Q: What surface of the target, a cupin type-2 domain-containing protein, does this minibinder cover?

Target: MATEPKAVINTADLQLEHWTQGELYESTDKSFGTLLGLAGLGVSYNEVPPGKSGCPFHNHHVEDELFYVIAGTGEYRFGDERHAIKAGDVLGAPAGGPETAHQIINTGTATLIYLGISTMAKTEIVEYPDSGKFLAKTNRDGPKTGRFRHIGRPEGDLDYWDGEPSA

Starting binder: GKVKLPEGYEVEDEWYYTDDNGEEYMAFLVKSKDGKTFIVLVDVDNYEQGRTRNVTESDLVEVDPDNDSLFNRLLRRQ

Folding the sequences together gives this model.
């Protein structure tokens, strides 16, 4: 911890990253909670172009998430529901099973801009109901590289005793 | 992950870098056709997820590898 956090940041001053993945995922965004000195909350600023999403449909077992729509329109998938969204809307994504899975989709014609805010868990399970996979990970202290992180499917489950000595 | 660079630039090297705030990146060493050297940082989660970082010239930070303290700090990534 070598730099002092800023008490106030204008999102126009953030150094955003533009990224793409396949045909449906694209965002220009920045996580900036650490610049504000936050340890318990993650904060991101996100600009998503028409027809795209910043993430797959997913649910967190531990972390709560919420989103605030700054500009544009789109659709919010939540569980089995689909909600039209617009500037000023606050979107909830509480921790839970697949019934809390969510995804923001820019179904409009202008850039969709929103803040993402989350709690910060040391250990997390994320499920992706559209693809049937899960992510297990730790966010322990120390470098993110080399931490426990595994993406798998339930079909790959093993017997509890598989490979154990004298079992 | 990948970087998509503007015309006239190419990746020479990459390594993991952790800044003074503990934020982790994949650092890319980039060379231009006229021999200038640059660094671009990509969020480590974006890199590990295989996302393509689309880089513009404004994202490139020019460094002097012979005498730039920023370049030396980035090379000490652990």
């Amino acid at each position: 911890m070598a730099t002092e956090p800023k008490a106030v940041i204008n999102t126009a001053d953030l150094q955003l990253e533009h990224w793409t993945q396949g045909e449906l995922y694209e965002s220009t965004d920045k996580s900036f909670g650490t610049l504000l000195g936050l340890a318990g909350l993650g904060v991101s600023y996100n600009e998503v172009p028409p027809g795209k999403s910043g993430c797959p449909f997913h649910n967190h077992h531990v972390e709560d998430e919420l989103f605030y729509v700054i500009a544009g329109t789109g659709e919010y998938r939540f569980g089995d529901e689909r909600h039209a969204i617009k500037a000023g809307d606050v979107l909830g994504a509480p921790a839970g099973g697949p019934e809390t899975a969510h995804q923001i989709i820019n179904t409009g014609t202008a850039t969709l801009i929103y803040l993402g805010i989350s709690t910060m868990a040391k250990t997390e399970i994320v499920e992706y109901p559209d693809s049937g996979k899960f992510l297990a990970k730790t966010n322990r202290d120390g470098p993110k590289t080399g931490r426990f992180r595994h993406i798998g499917r339930p079909e790959g489950d093993l017997d509890y005793w598989d490979g154990e000595p004298s079992a | 992950g990948k970087v998509k660079l503007p015309e006239g630039y190419e990746v020479e090297d990459e390594w993991y870098y952790t800044d003074d705030n503990g934020e982790e990146y994949m650092a890319f060493l980039v060379k231009s056709k006229d021999g200038k050297t640059f660094i671009v940082l990509v969020d480590v989660d974006n890199y590990e997820q295989g996302r393509t970082r689309n880089v513009t010239e404004s994202d490139l930070v020019e460094v002097d590898p012979d005498n730039d303290s920023l370049f030396n700090r980035l090379l000490r990534r652990q």

A: It lies along the target's strand from E17 to T20, pairing backbones with it, and reaches the target's T3, T34 and the loop around K144. All structures and outcomes here are computed, and none comes from an experiment. Each variant changes the binder and is compared with the parent sequence, the best so far, which only an improvement replaces.

Q: Does N21K weaken or strengthen association with the target?

A: It is predicted to weaken it greatly. The binder's loop residue N21 hydrogen-bonds to target T3, whereas lysine only rests against it. Contacts with target K144 and T145 also fade. A long, charged side chain may suit this spot poorly.

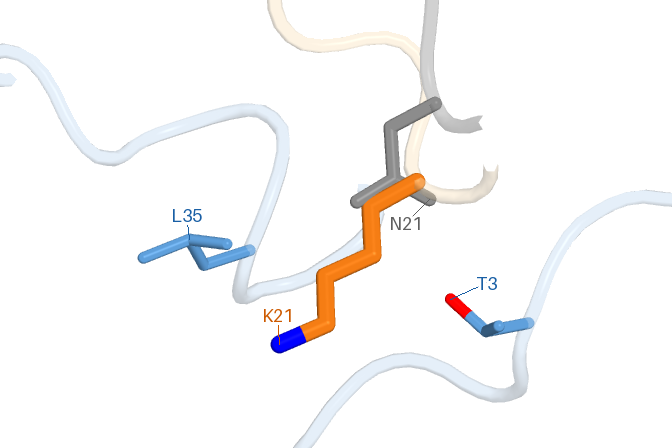
N21K beside target T3 and L35, with the old side chain gray, the new one orange and target residues blue. Each close-up shows one of several predicted models, with close polar atoms joined by dashes; a bond that most other predictions lack is treated as absent in the text.

Q: Is E23F/E24Q/L41Y/D45N harmful or helpful?

A: Very harmful, the prediction suggests. On the binder's third strand, F23 gains contact with target K30, F32 and L35 but gives up a hydrogen bond to T34. Q24 loses its hold on target P143 and K144, N45 loses the salt bridge to K144, and position 41 stays marginal. The lost polar bonds may outweigh the new packing.

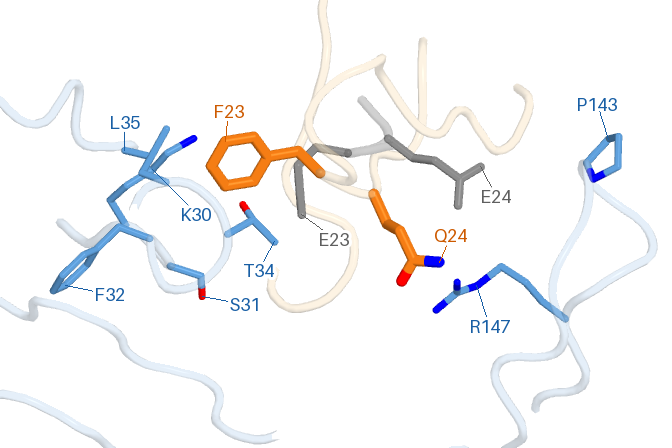
E23F/E24Q near target K30, F32, T34, L35, P143 and R147.

Q: Does N46K give better affinity than the parent sequence has?

A: Yes, better predicted affinity, and it joins the parent sequence. In the binder's first helix, N46 hydrogen-bonds to target E17. Lysine instead lays its carbon chain against target W19 and forms a salt bridge with D29, plausibly suiting both the ring and the acid. Binder V42 also meets W19 and E48 pairs with target R147, although contacts with K144 and T145 are lost.

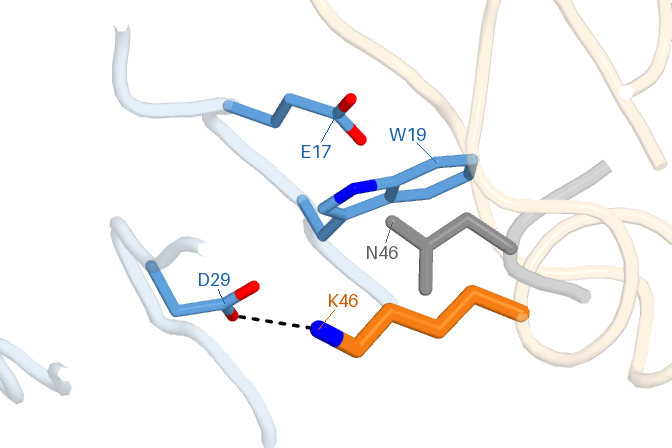
N46K with target E17, W19 and D29.

Q: Does E23D/V42F/D43P/E48H weaken or strengthen association?

A: It weakens it in the model. D23 hydrogen-bonds to target T34, but F42 loses valine's contact with target W19, and P43 only grazes E17. H48 touches target R149 in place of a salt bridge to R147, and binder R53 loses its bridge to E17. Bulk at 42 or proline in a strand could be responsible.

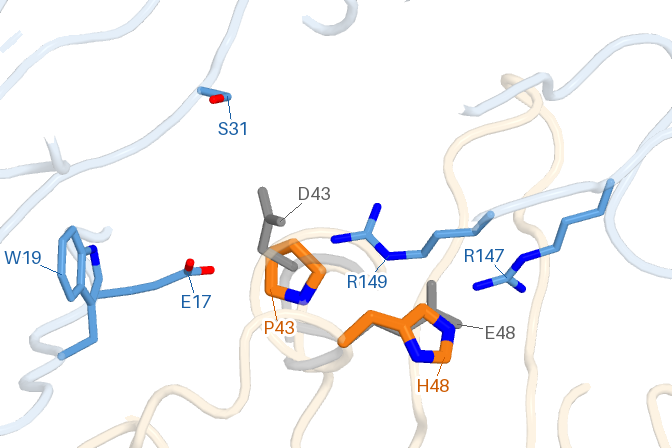
D43P/E48H near target E17, W19, S31, R147 and R149.

Q: Is T18V harmful or helpful?

A: Neither, by prediction. On the binder's second strand, threonine has no lasting contact, while valine reaches target P143. That small nonpolar contact seems to add little, and T18 stays.

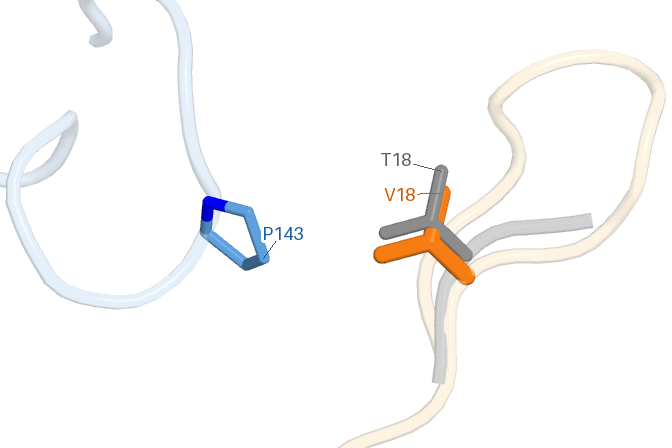
T18V beside target P143.

Q: Does D43S/D45N/Y47F/Q49K improve affinity over the parent sequence?

A: No, the expected affinity is poorer. F47 sits closer against target W19 than tyrosine does, and positions 43 and 49 remain peripheral. N45 drops the salt bridge that D45 now makes with target R147. Removing two acids and adding a lysine near target arginines may be the cost.

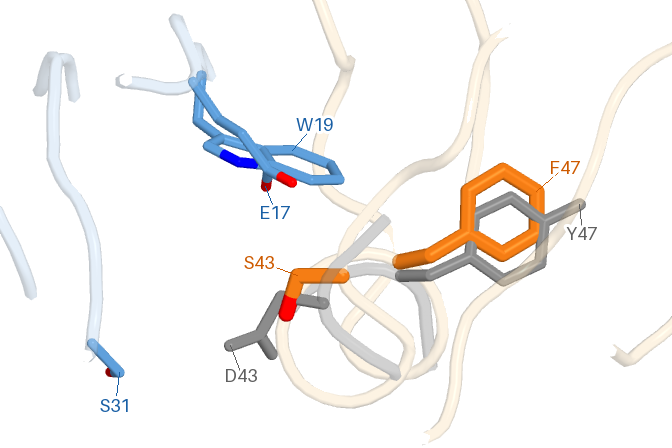
D43S/Y47F near target E17, W19 and S31.

Q: Does Y16F weaken or strengthen association?

A: It is predicted to do neither. The binder's tyrosine lies against target P143 and K144, and phenylalanine keeps the K144 contact. The hydroxyl appears dispensable, though Y16 is retained.

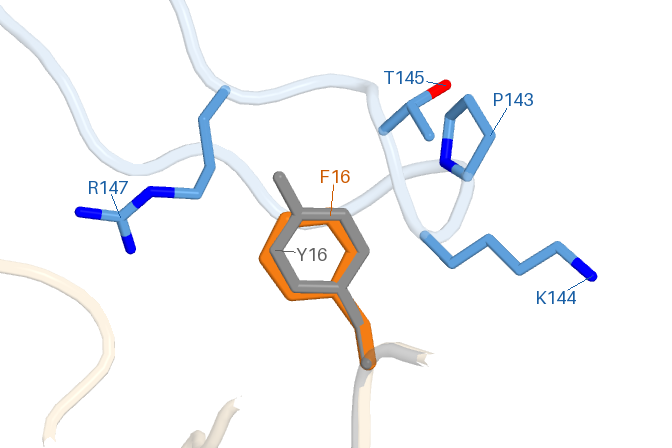
Y16F near target P143, K144, T145 and R147.

Q: Is D43A/D45N/R53Q/N54H harmful or helpful?

A: Harmful, as modelled. On the binder's fifth strand, Q53 trades arginine's salt bridge to target E17 and its contact with W19 for a hydrogen bond to the H18 backbone. H54 preserves the strand pairing, A43 stays marginal, and N45 again loses the bridge to target R147. The missing charge pairs are plausible causes.

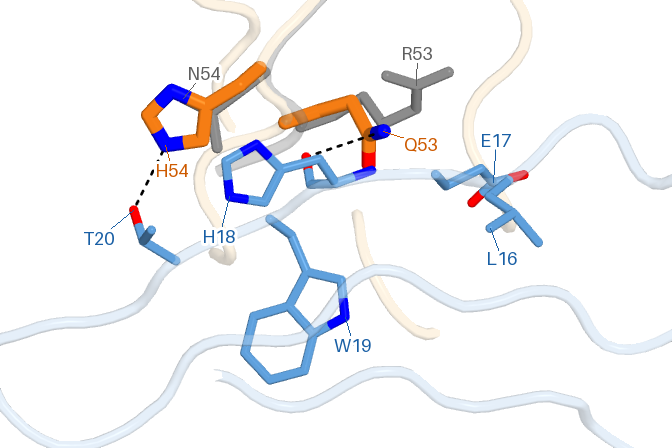
R53Q/N54H along target L16, E17, H18, W19 and T20.

Q: Does N21L/V42A/D43S/Y47M give better affinity than the parent sequence?

A: Yes, the computed affinity is better, and all four are carried forward. N21 only brushes target T34 in the parent sequence, whereas leucine nestles among E4, P5, T34 and L35. M47 settles against target W19, A42 keeps touching that ring, and the S43 backbone hydrogen-bonds to E17. Binder Y25 also bonds to target K30. Better nonpolar packing probably helps, but no single substitution can take the credit.

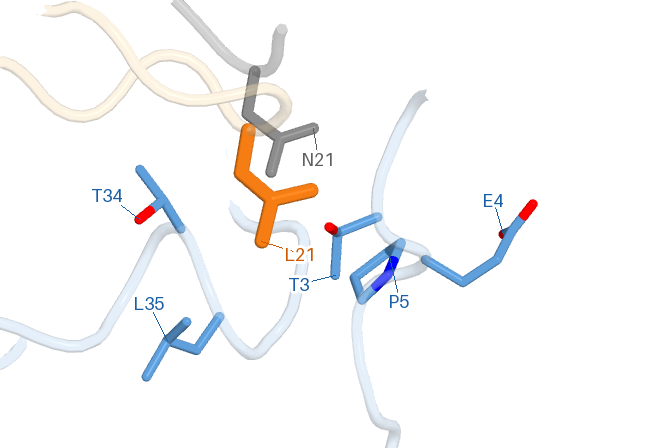
N21L among target T3, E4, P5, T34 and L35.

Q: Does E23R/D45F/Q49E/R53K weaken or strengthen association?

A: It weakens it, according to the prediction. R23 loses the hydrogen bond to target T34 and puts a positive charge near K30. F45 gives up aspartate's salt bridge, now with target R140. K53 keeps arginine's contacts and E49 stays peripheral, so positions 23 and 45 are the likelier causes.

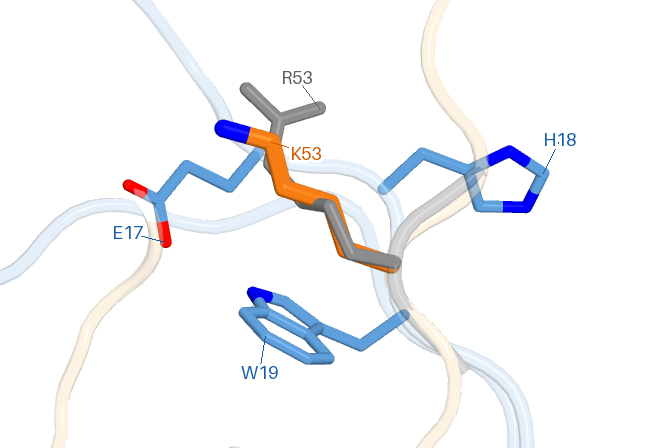
R53K beside target E17, H18 and W19.

Q: Is D20R/A42D/K46E/G50E harmful or helpful?

A: Apparently harmful in the model. D42 replaces contact with target W19 by an acid close to E17. E46 abandons target W19 and D29, pairing with K137 but also approaching E63. R20 loosens contact with target T3, and position 50 only skims Q21. Repulsion between acids may contribute.

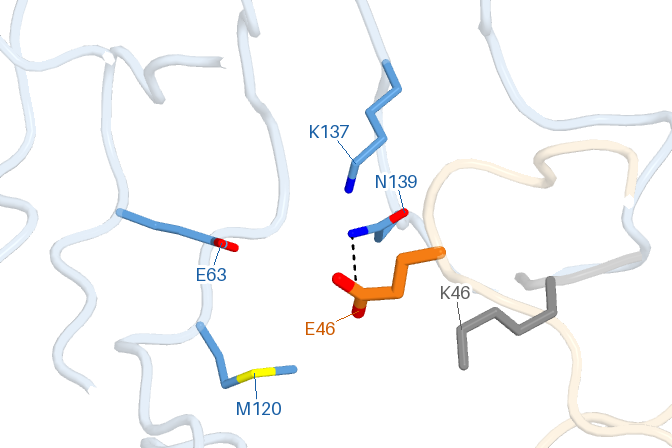
K46E near target E63, M120, K137 and N139, with the old binder laid onto the new pose.

Q: Does R53V give better affinity than the parent sequence?

A: No, poorer predicted affinity. Valine still touches target E17 but neither pairs with its charge nor reaches W19. Binder A42 and M47 lose W19 too, and a new bridge from K46 to E17 does not compensate. Length and positive charge both seem useful at 53.

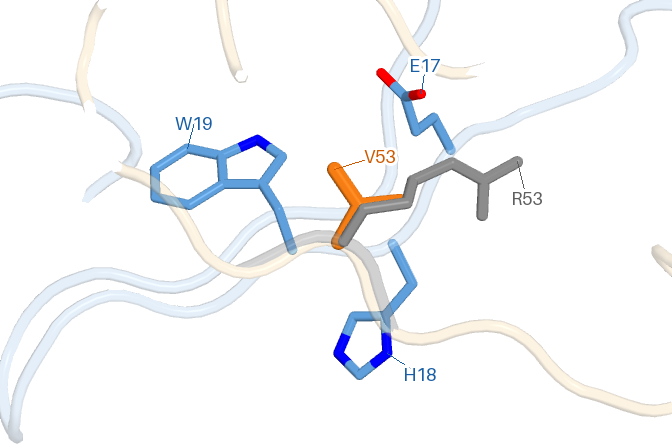
R53V beside target E17, H18 and W19.

Q: Does L70E weaken or strengthen association?

A: Neither, as computed. This position in the binder's second helix makes no sustained target contact with either side chain, and leucine stays.

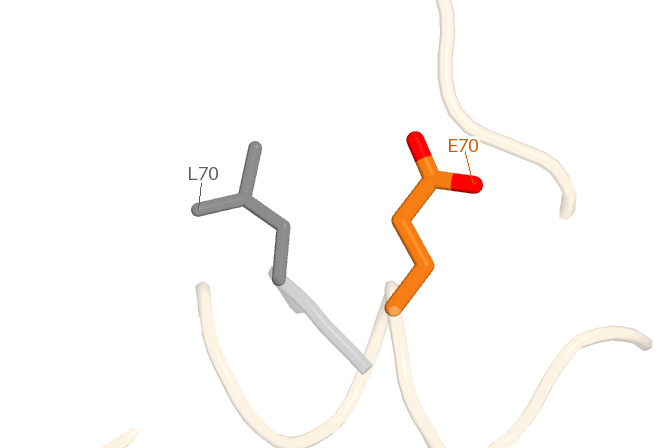
L70E, with no target residue close enough to draw.

Q: Is E48L harmful or helpful?

A: Neither, the model suggests. The binder's glutamate forms salt bridges with target R147 and R149, while leucine leans on K144 instead. Those bridges appear replaceable, perhaps because they are exposed to water. E48 remains.

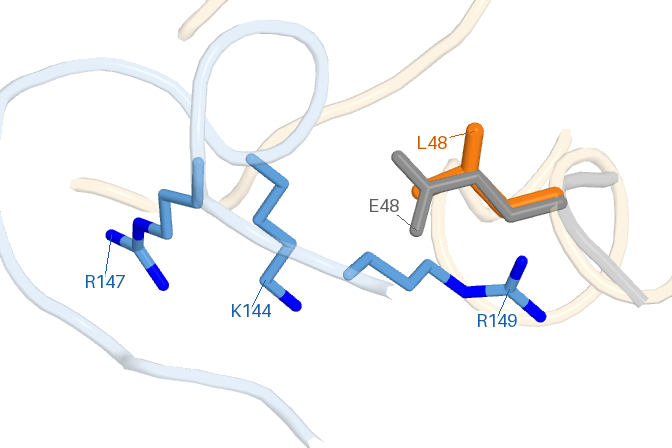
E48L near target K144, R147 and R149.

Q: Does Y16I/L21V/K46F/Q49F give better affinity than the parent sequence?

A: No, the predicted affinity is far poorer. V21 loses leucine's contacts with target E4, P5, T34 and L35. F46 holds neither target W19 nor D29, and binder A42 and M47 also part from W19. Positions 16 and 49 have little contact before or after. Losing two anchors together probably explains the drop.

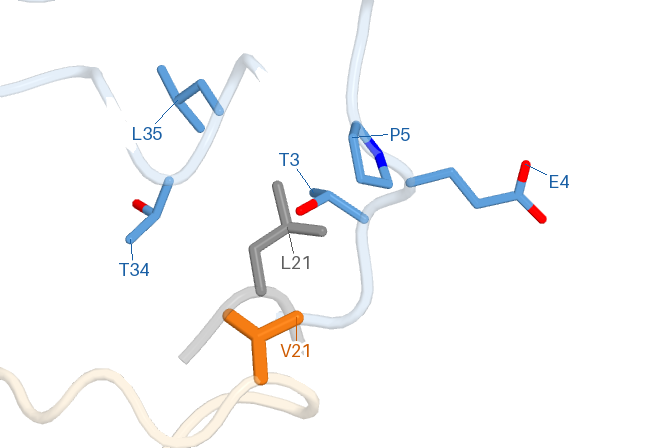
L21V near target T3, E4, P5, T34 and L35.

Q: Does V63I weaken or strengthen association?

A: It is expected to do neither. Both valine and isoleucine in this binder loop lie clear of the target, so V63 is kept.

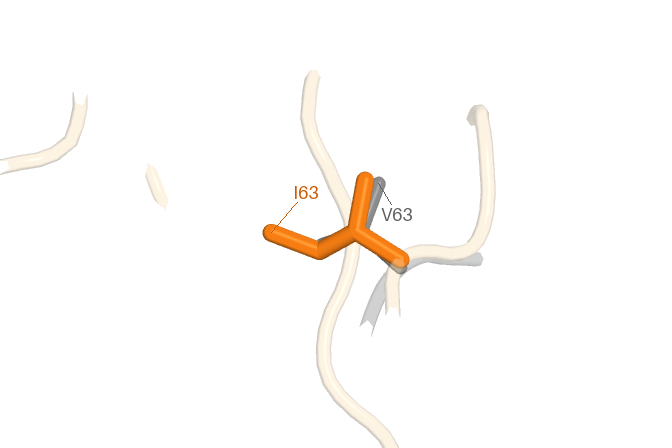
V63I, with no target residue near enough to show.

Q: Which design is best overall?

A: The one carrying N21L/V42A/D43S/N46K/Y47M, which is predicted to bind far better than the start, with a confidently modelled interface.

Final binder: GKVKLPEGYEVEDEWYYTDDLGEEYMAFLVKSKDGKTFIVLASVDKMEQGRTRNVTESDLVEVDPDNDSLFNRLLRRQ

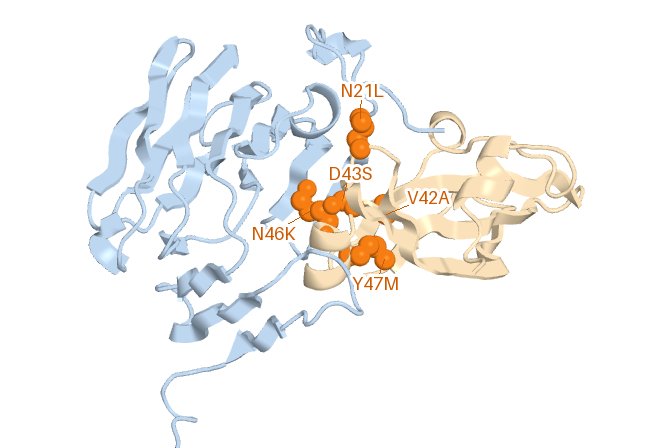
The final complex, with the target pale blue, the binder pale orange and side chains that differ from the start as orange spheres.

Q: What does this target want from a binder?

A: The predictions favor surrounding target W19 with binder A42, M47 and the long side chains of K46, R51 and R53, while T52 and N54 pair backbones with target T20 and H18. Positions 46 and 53 have the clearest support from single substitutions. Both appear to need a long, positive side chain that touches the ring and reaches a target acid, D29 and E17 respectively.

They also favor leucine at binder position 21, against target P5 and L35, a small nonpolar residue at 42, and acids at 23 and 45, although that evidence comes from combined substitutions. The changes tried at 16, 18, 48, 63 and 70 make little difference on their own. The predictions argue against lysine at 21 and valine at 53 and, less certainly, against crowding W19 with bulk at 42, or placing like charges beside target E17 or K30.